# Variants of a minibinder against a PAS domain-containing protein

The starting design was a 93-residue minibinder against a PAS domain-containing protein from Alphaproteobacteria, shown here as what may be a single domain. All structures and binding outcomes below were computed, and none was measured.

Target sequence: MTLGEAGDTLQALDMTEERSRQFADYWLSLPKTGLIPMRRTFMPENVPRILPNIVIHELISPELIRIRLAGSAVVEDYGQEIAGRNYLDFVEPPRRSKASRAIHVICEQPAGMLVQLKSVTRSGRVMTRESIAFPMRGDDGVASYIYFCSSPARERARVAPESDQLQVMNVLNRTYIDIGAGLPDYRD

Starting binder sequence: MESFEDEAEAYDPDGKLRVVVLRFDSKSEVKSFAPLLLYRMDDDVKAKVEVEVDGDNAELEVEVDDEDIEVEYEAKKEGDEILVKIKIENNKN

Computed backbone of the complex, before any changes:
Amino acid sequence: MTLGEAGDTLQALDMTEERSRQFADYWLSLPKTGLIPMRRTFMPENVPRILPNIVIHELISPELIRIRLAGSAVVEDYGQEIAGRNYLDFVEPPRRSKASRAIHVICEQPAGMLVQLKSVTRSGRVMTRESIAFPMRGDDGVASYIYFCSSPARERARVAPESDQLQVMNVLNRTYIDIGAGLPDYRD
Amino acid sequence: MESFEDEAEAYDPDGKLRVVVLRFDSKSEVKSFAPLLLYRMDDDVKAKVEVEVDGDNAELEVEVDDEDIEVEYEAKKEGDEILVKIKIENNKN
Repeated sequence: MTLGEAGDTLQALDMTEERSRQFADYWLSLPKTGLIPMRRTFMPENVPRILPNIVIHELISPELIRIRLAGSAVVEDYGQEIAGRNYLDFVEPPRRSKASRAIHVICEQPAGMLVQLKSVTRSGRVMTRESIAFPMRGDDGVASYIYFCSSPARERARVAPESDQLQVMNVLNRTYIDIGAGLPDYRD
Repeated sequence: MESFEDEAEAYDPDGKLRVVVLRFDSKSEVKSFAPLLLYRMDDDVKAKVEVEVDGDNAELEVEVDDEDIEVEYEAKKEGDEILVKIKIENNKN
């Protein structure tokens, strides 16, 4: 896939948040090792405006997707510290296996992923989020990391007491992004 | 902070020294920037960042959990922006 073809694919996506477009364009511009950039090529100083919405996952096993780092806007939306936590703790138990497979595909195919998410807090407040994700290689060259840009959807209503923690996230819509290896067969 | 602009271009391309001078629109951007910059240099490094803005003053505190990583930092409020200078040395062999 050429850069022009990848750019055309991104243009056709139904992204709703400007930060998602900015992140996708930046990731696409990074030098690649094969189809996937080394994590050190991601330079935060080049994209300061999206950093509060960046999340980094490490794929350790099918049962453990560790949140390595989360921007401050994401932490605020979760209402709790999430670095070091297992992302699957925020997925309802019956859905964890499928969610884990869907996320691992990002590095295995590889592919990008655009998702619309519904999150529910302890108080029952519902928020929707747009997340776009792409794979990254660790310093050992292994594609075991995923960088997300995750933004609340527009027109959300939020009344957040300090202790109103995010409890559950569910996928409303998932679209994989062809980054040169075709699209996976997985469906929700 | 007269030295901010003069040092913006100095850095070690091998990734052991990084000096960055940037303007940010919010405390949220600053709080997210420093941990990501440090993480880029070393994936095992964790950082805690506190930002306080009071009138025309901005203060930045960065605490790093790795003794081989040296961080020098300074922040300044200018109008609606926060100017940040961060110098990071990775002394790992």

The binder laid its first helix across the target. Its F33, L36 and Y39 covered a largely nonpolar surface that included target P44, L51, I54, I56 and L69. At one end, binder S28 and S32 hydrogen-bonded to target S72, while binder D25 and E29 formed salt bridges with target R49. At the other, binder R40 and D43 met target R39, R40 and R68. Alongside the helix, the binder's second strand brought R18, L22 and F24 against target E45 and P48.

1. The first mutant, V20S with F33R, was predicted to weaken binding greatly, and no reliable bound arrangement emerged. Binder V20 had only grazed target E45, but the F33 ring had rested on target P44, E45 and L51. Putting a charge on that mostly nonpolar patch was the likelier cause. The start remained the running best.

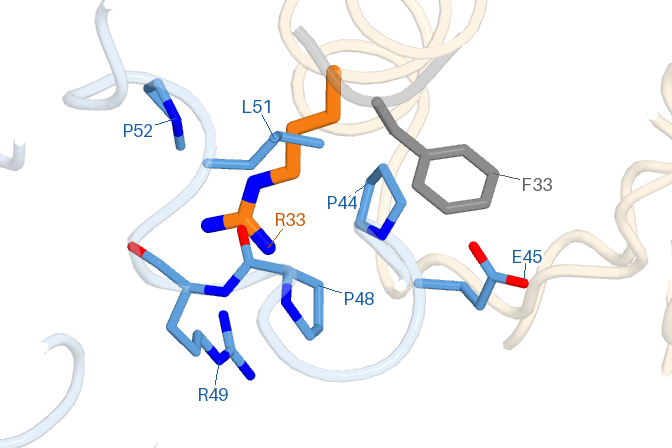
Binder edit F33R near target P44, E45 and L51, with the old side chain gray, the new one orange and target residues blue. Dashes in these pictures mark polar contacts in a single prediction; the text counts only contacts that most of the models share.

2. With D25Y, R40T and M41E, predicted affinity was far lower, and the binder could not be placed with confidence. Tyrosine could not replace the salt bridge from binder D25 to target R49, and threonine probably lacked the arginine's reach to the backbone of target R40. Binder M41 had made no steady contact.

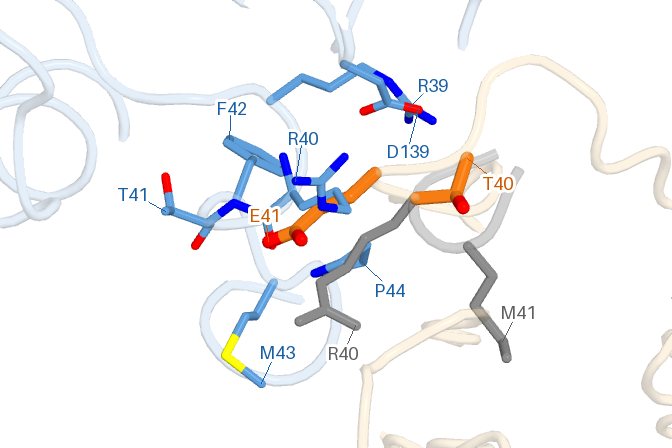
Binder R40T and M41E, overlaid on the earlier pose, near target R39, R40 and M43.

3. A8G and E9S, in the binder's first strand, gave a predicted gain and were carried forward into the running best. Neither position touched the target steadily before or after, so their contacts did not explain the result.

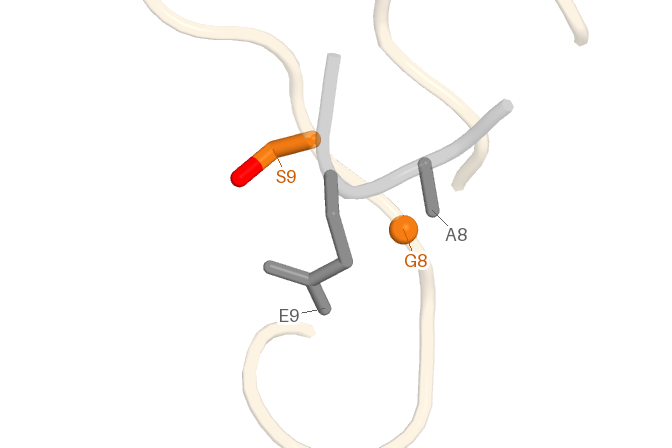
Binder E9S and A8G, with the old binder overlaid on the new pose and no target residue close enough to draw.

4. R23E, S28M and S32Q were expected to reduce affinity sharply, leaving the docking uncertain. Both binder serines had hydrogen-bonded to target S72, whereas binder R23 had only brushed target R49. Longer side chains may not have fitted where the helix approached the target so closely.

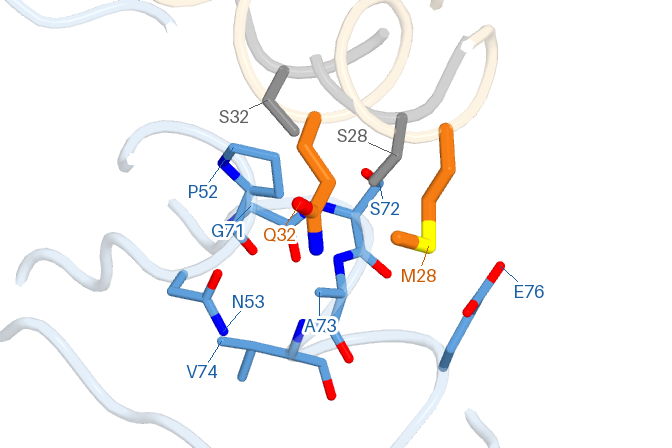
Binder S32Q and S28M, overlaid on the earlier pose, near target P52, S72 and E76.

5. F4W, S28K and F33Y brought a large predicted loss. Binder K28 gave up the serine's side-chain hydrogen bond to target S72 and gained a salt bridge with target E76. Binder Y33 kept the phenylalanine's partners, and W4 made no steady contact. The lost bond, or a hydroxyl pressed against nonpolar surface, may have outweighed the new charge pair.

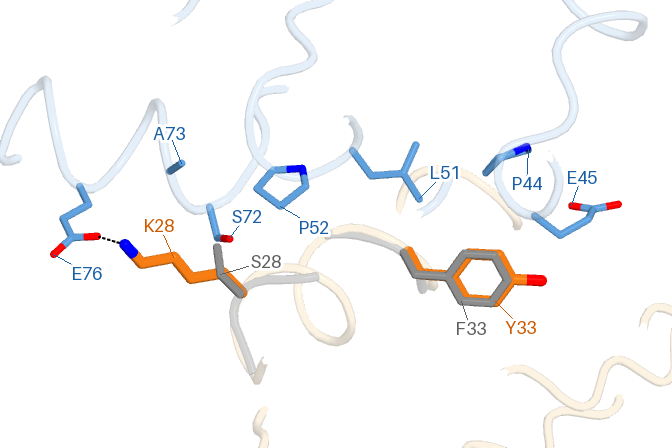
Binder S28K and F33Y near target P44, L51, S72 and E76.

6. Predicted binding was much weaker with L22G, F24Y and L36K, and the modelled complex was unreliable. Binder L36 had nestled among target P44, L51, I54 and L69, a setting probably hostile to lysine. The strand edits may also have disturbed packing against target E45 and P48.

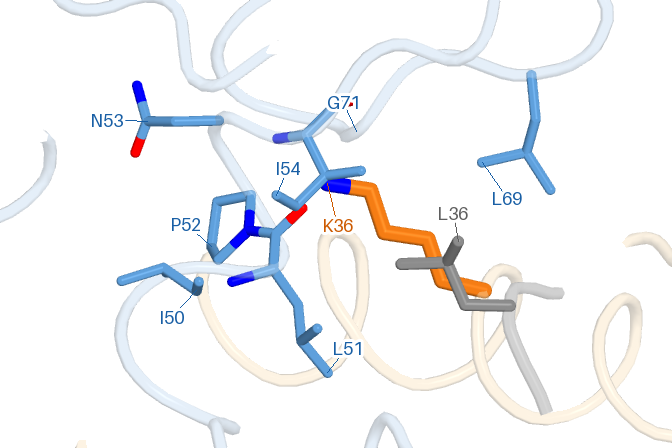
Binder L36K, overlaid on the earlier pose, near target L51, I54 and L69.

7. The mutant carrying L22P, F24I and F33Y had far lower predicted affinity and no dependable placement. The original residues had together covered target P44, E45, P48 and L51. Proline lacks a backbone NH and could have disrupted the binder's strand, though its effect was not isolated.

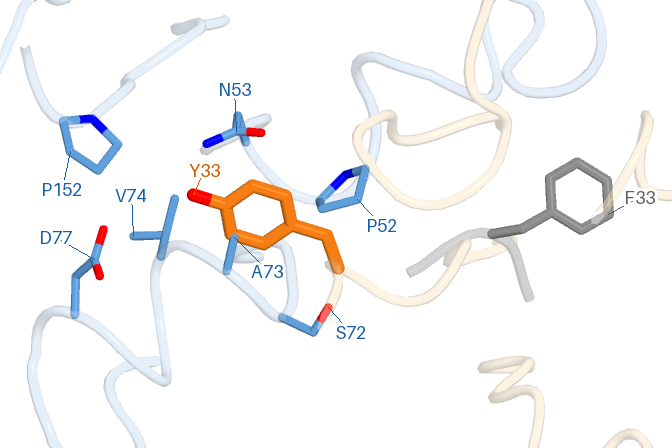
Binder F33Y, overlaid on the earlier pose, with target P52, N53 and S72.

8. F4N and L22F were predicted to weaken binding. Binder F22 lay against target E45 as leucine had, and position 4 stayed out of contact. Binder S9 and Y11 gained hydrogen bonds to target E45, while binder M41 lost a backbone hydrogen bond to target R40. These mixed changes offered no clear explanation.

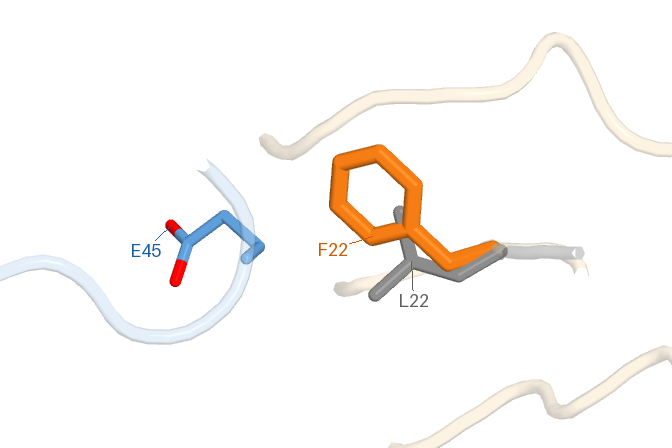
Binder L22F beside target E45.

9. S32L, F33H and R40E were expected to reduce affinity greatly, and the binder's position became uncertain. The edits removed a hydroxyl bonded to target S72, made the ring against target P44 and L51 more polar, and reversed the charge beside target R40 and M43. Any of these changes along the helix could have contributed.

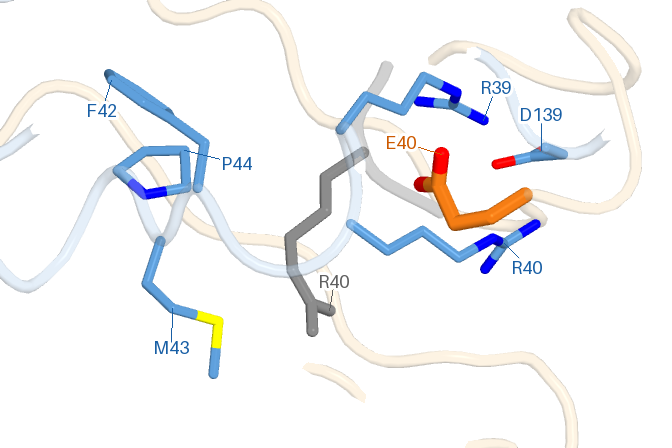
Binder R40E, overlaid on the earlier pose, near target R39, R40 and M43.

10. R18N with Y39E made predicted binding far weaker. Binder position 18 lost its salt bridge to target E45. Binder E39 formed salt bridges with target R39 and R68 but abandoned the ring's packing on target I56 and L69, and nearby backbone hydrogen bonds disappeared. Charge pairing seemed a poor substitute for covering that nonpolar surface.

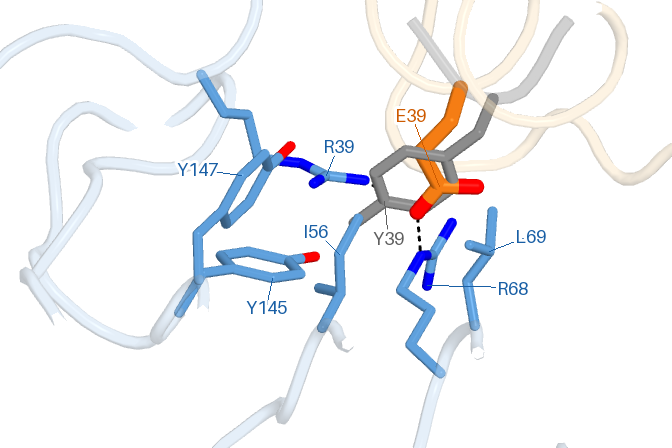
Binder Y39E among target R39, I56, R68 and L69.

11. A large predicted loss followed E29W, F33M and D43Y, with no trustworthy model of the complex. Binder E29 had paired with target R49, F33 had covered the patch around target P44, and D43 had lain against target R39. Bulky rings at either end of the interface, or the loss of the central ring, may have spoiled the fit.

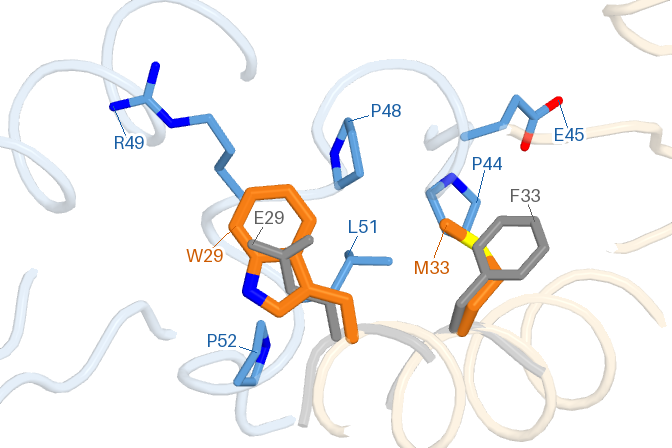
Binder E29W and F33M near target P44, R49, L51 and P52.

12. F4Y, L36F and Y39M left predicted affinity about the same, so the running best stood. Binder F36 kept leucine's partners and also reached target I56. Binder M39 still covered target I56 and L69 but let go of target R39, and binder Y4 made no steady contact. This surface apparently tolerated other nonpolar shapes, although gains and losses may have cancelled.

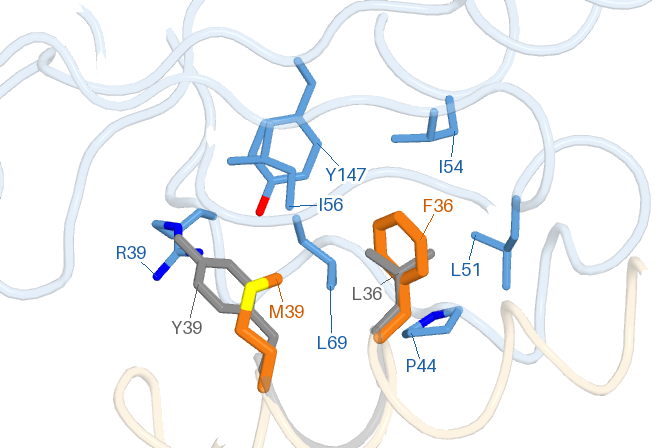
Binder L36F and Y39M among target P44, L51, I54, I56 and L69.

13. R18Y, L36T and Y39F were predicted to strengthen binding, and this mutant became the running best. Binder Y18 replaced the salt bridge to target E45 with a hydrogen bond and packing. Binder F39 lay against target I56, R68, L69 and Y145, whereas binder T36 retained only target P44. The aromatic edits plausibly outweighed the thinner packing at position 36.

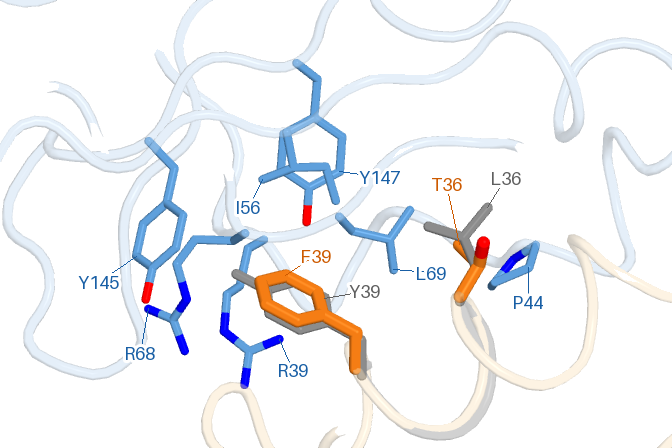
Binder Y39F and L36T near target P44, I56, R68, L69 and Y145.

14. Predicted affinity was lower with D25E, F39Y and R40L. Binder E25 preserved the salt bridge to target R49, but binder Y39 lost contact with target Y145. Binder L40 shifted onto target F42 and P44, giving up hydrogen bonds to target R39 and R40, and neighboring binder M41 lost its backbone bond too. Loosening this polar network was a plausible cost.

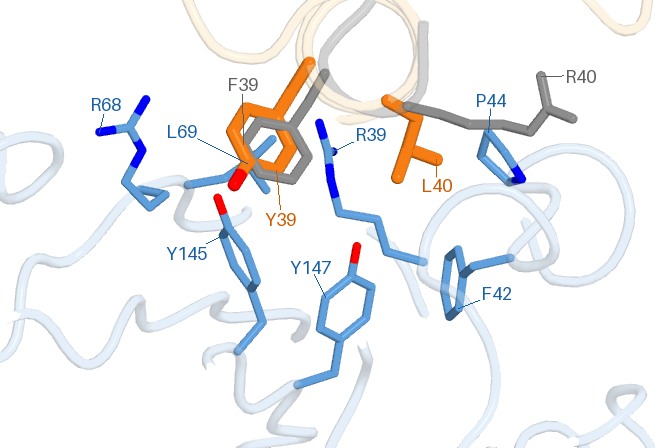
Binder F39Y and R40L near target R39, F42, P44 and Y145.

15. L22K, T36L and D44N were expected to enhance affinity, and all were kept in the running best. Binder L36 regained target L51, I54 and L69, while K22 hydrogen-bonded to the backbone of target E45 and stayed against target P48. Binder N44 gave up the aspartate's salt bridge with target R68. Refilling the nonpolar patch probably helped, but no mutant tested that edit alone.

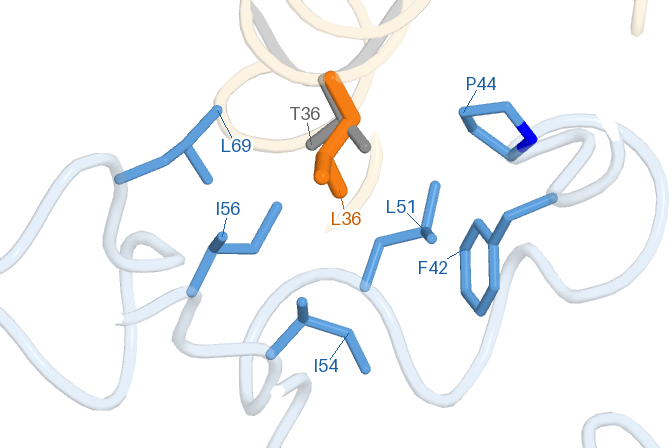
Binder T36L among target P44, L51, I54 and L69.

16. S9K, P35W and R40E produced a predicted loss. Binder K9 exchanged a hydrogen bond for a salt bridge with target E45, and W35 only skimmed target L69, where proline had packed. Binder E40 gained a salt bridge to target R39 and a hydrogen bond to target Y147 but lost its hold on target R40. The new polar contacts apparently did not repay what was lost.

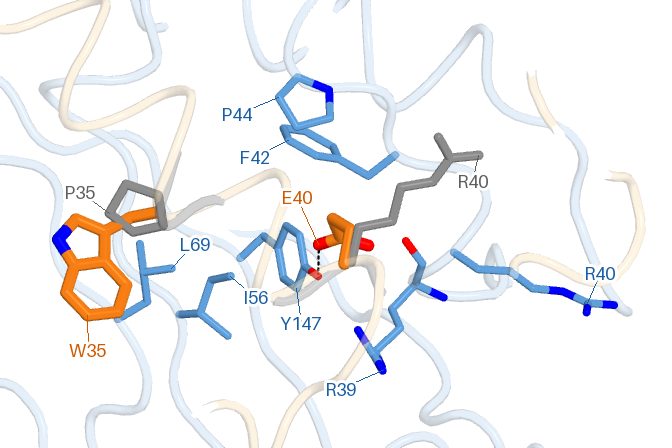
Binder R40E and P35W near target R39, R40, L69 and Y147.

17. With E29L, F39L and R40Y, predicted binding was much weaker. Binder L29 lost target P48 and R49, and L39 no longer reached target I56, L69, Y145 or Y147. Binder Y40 stayed against target R40 but lacked the backbone bond to target R39. Leucine was perhaps too short to cover the surface that phenylalanine had spanned.

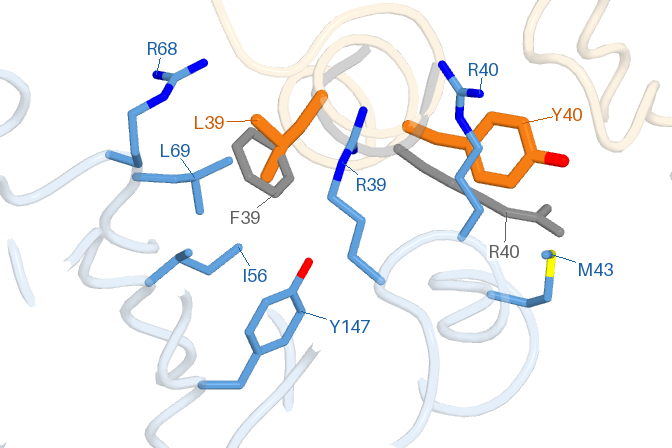
Binder F39L and R40Y near target R39, R40, I56, R68 and L69.

18. Y18F and R40D were predicted to weaken binding greatly. Without its hydroxyl, the ring at binder position 18 lost its hydrogen bond to target E45 and most of its contact there. Binder D40 paired with target R39 but surrendered the hydrogen bonds to target R39 and R40 seen with arginine. Both losses may have mattered.

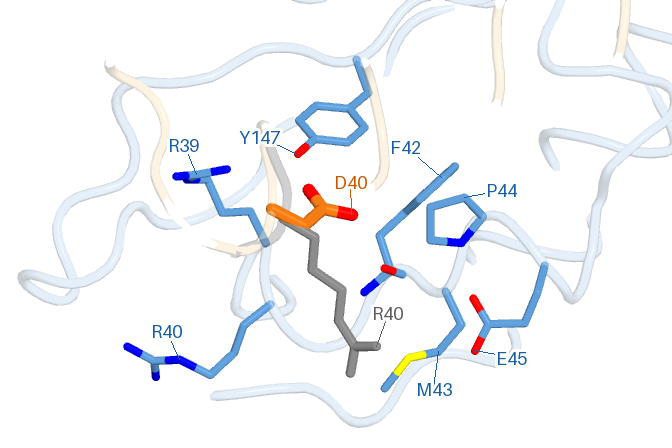
Binder R40D near target R39, R40, F42 and M43.

The best design overall was mutant 15, with far stronger predicted binding than the start and a confidently modelled interface. It carried A8G, E9S, R18Y, L22K, Y39F and D44N, with position 36 back at leucine.

Final binder sequence: MESFEDEGSAYDPDGKLYVVVKRFDSKSEVKSFAPLLLFRMDDNVKAKVEVEVDGDNAELEVEVDDEDIEVEYEAKKEGDEILVKIKIENNKN

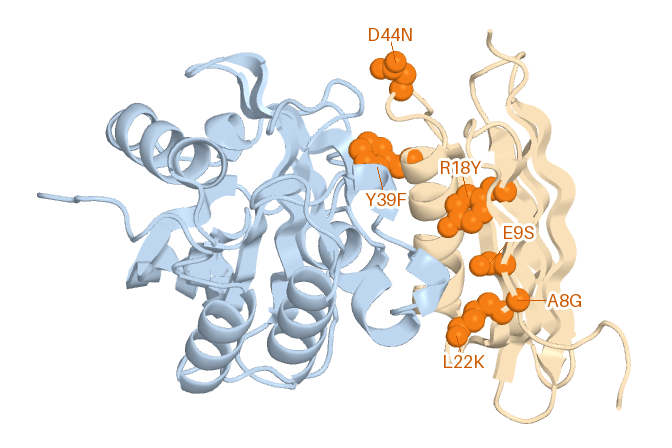
The whole final complex, with the target pale blue, the binder pale orange and side chains that differ from the start as orange spheres.

Against this target, the predictions favored a helix with a nonpolar center: binder F33 over target P44 and L51, binder L36 against target L51, I54 and L69, and binder F39 reaching target I56, Y145 and Y147. Hydrogen bonds flanked that center, from the small binder serines S28 and S32 to target S72, and from the long binder R40 to the target backbone. On the binder's strands, the favored side chains were hydrogen-bond donors facing target E45, namely S9, Y18 and K22.

The predictions disfavored charges at binder positions 33, 36 and 39, bulky replacements for the helix serines, and trading existing packing or hydrogen bonds for new salt bridges. Every mutant that replaced binder F33 or R40 had lower predicted affinity. Because edits always came in groups, these preferences for individual positions remained inferences.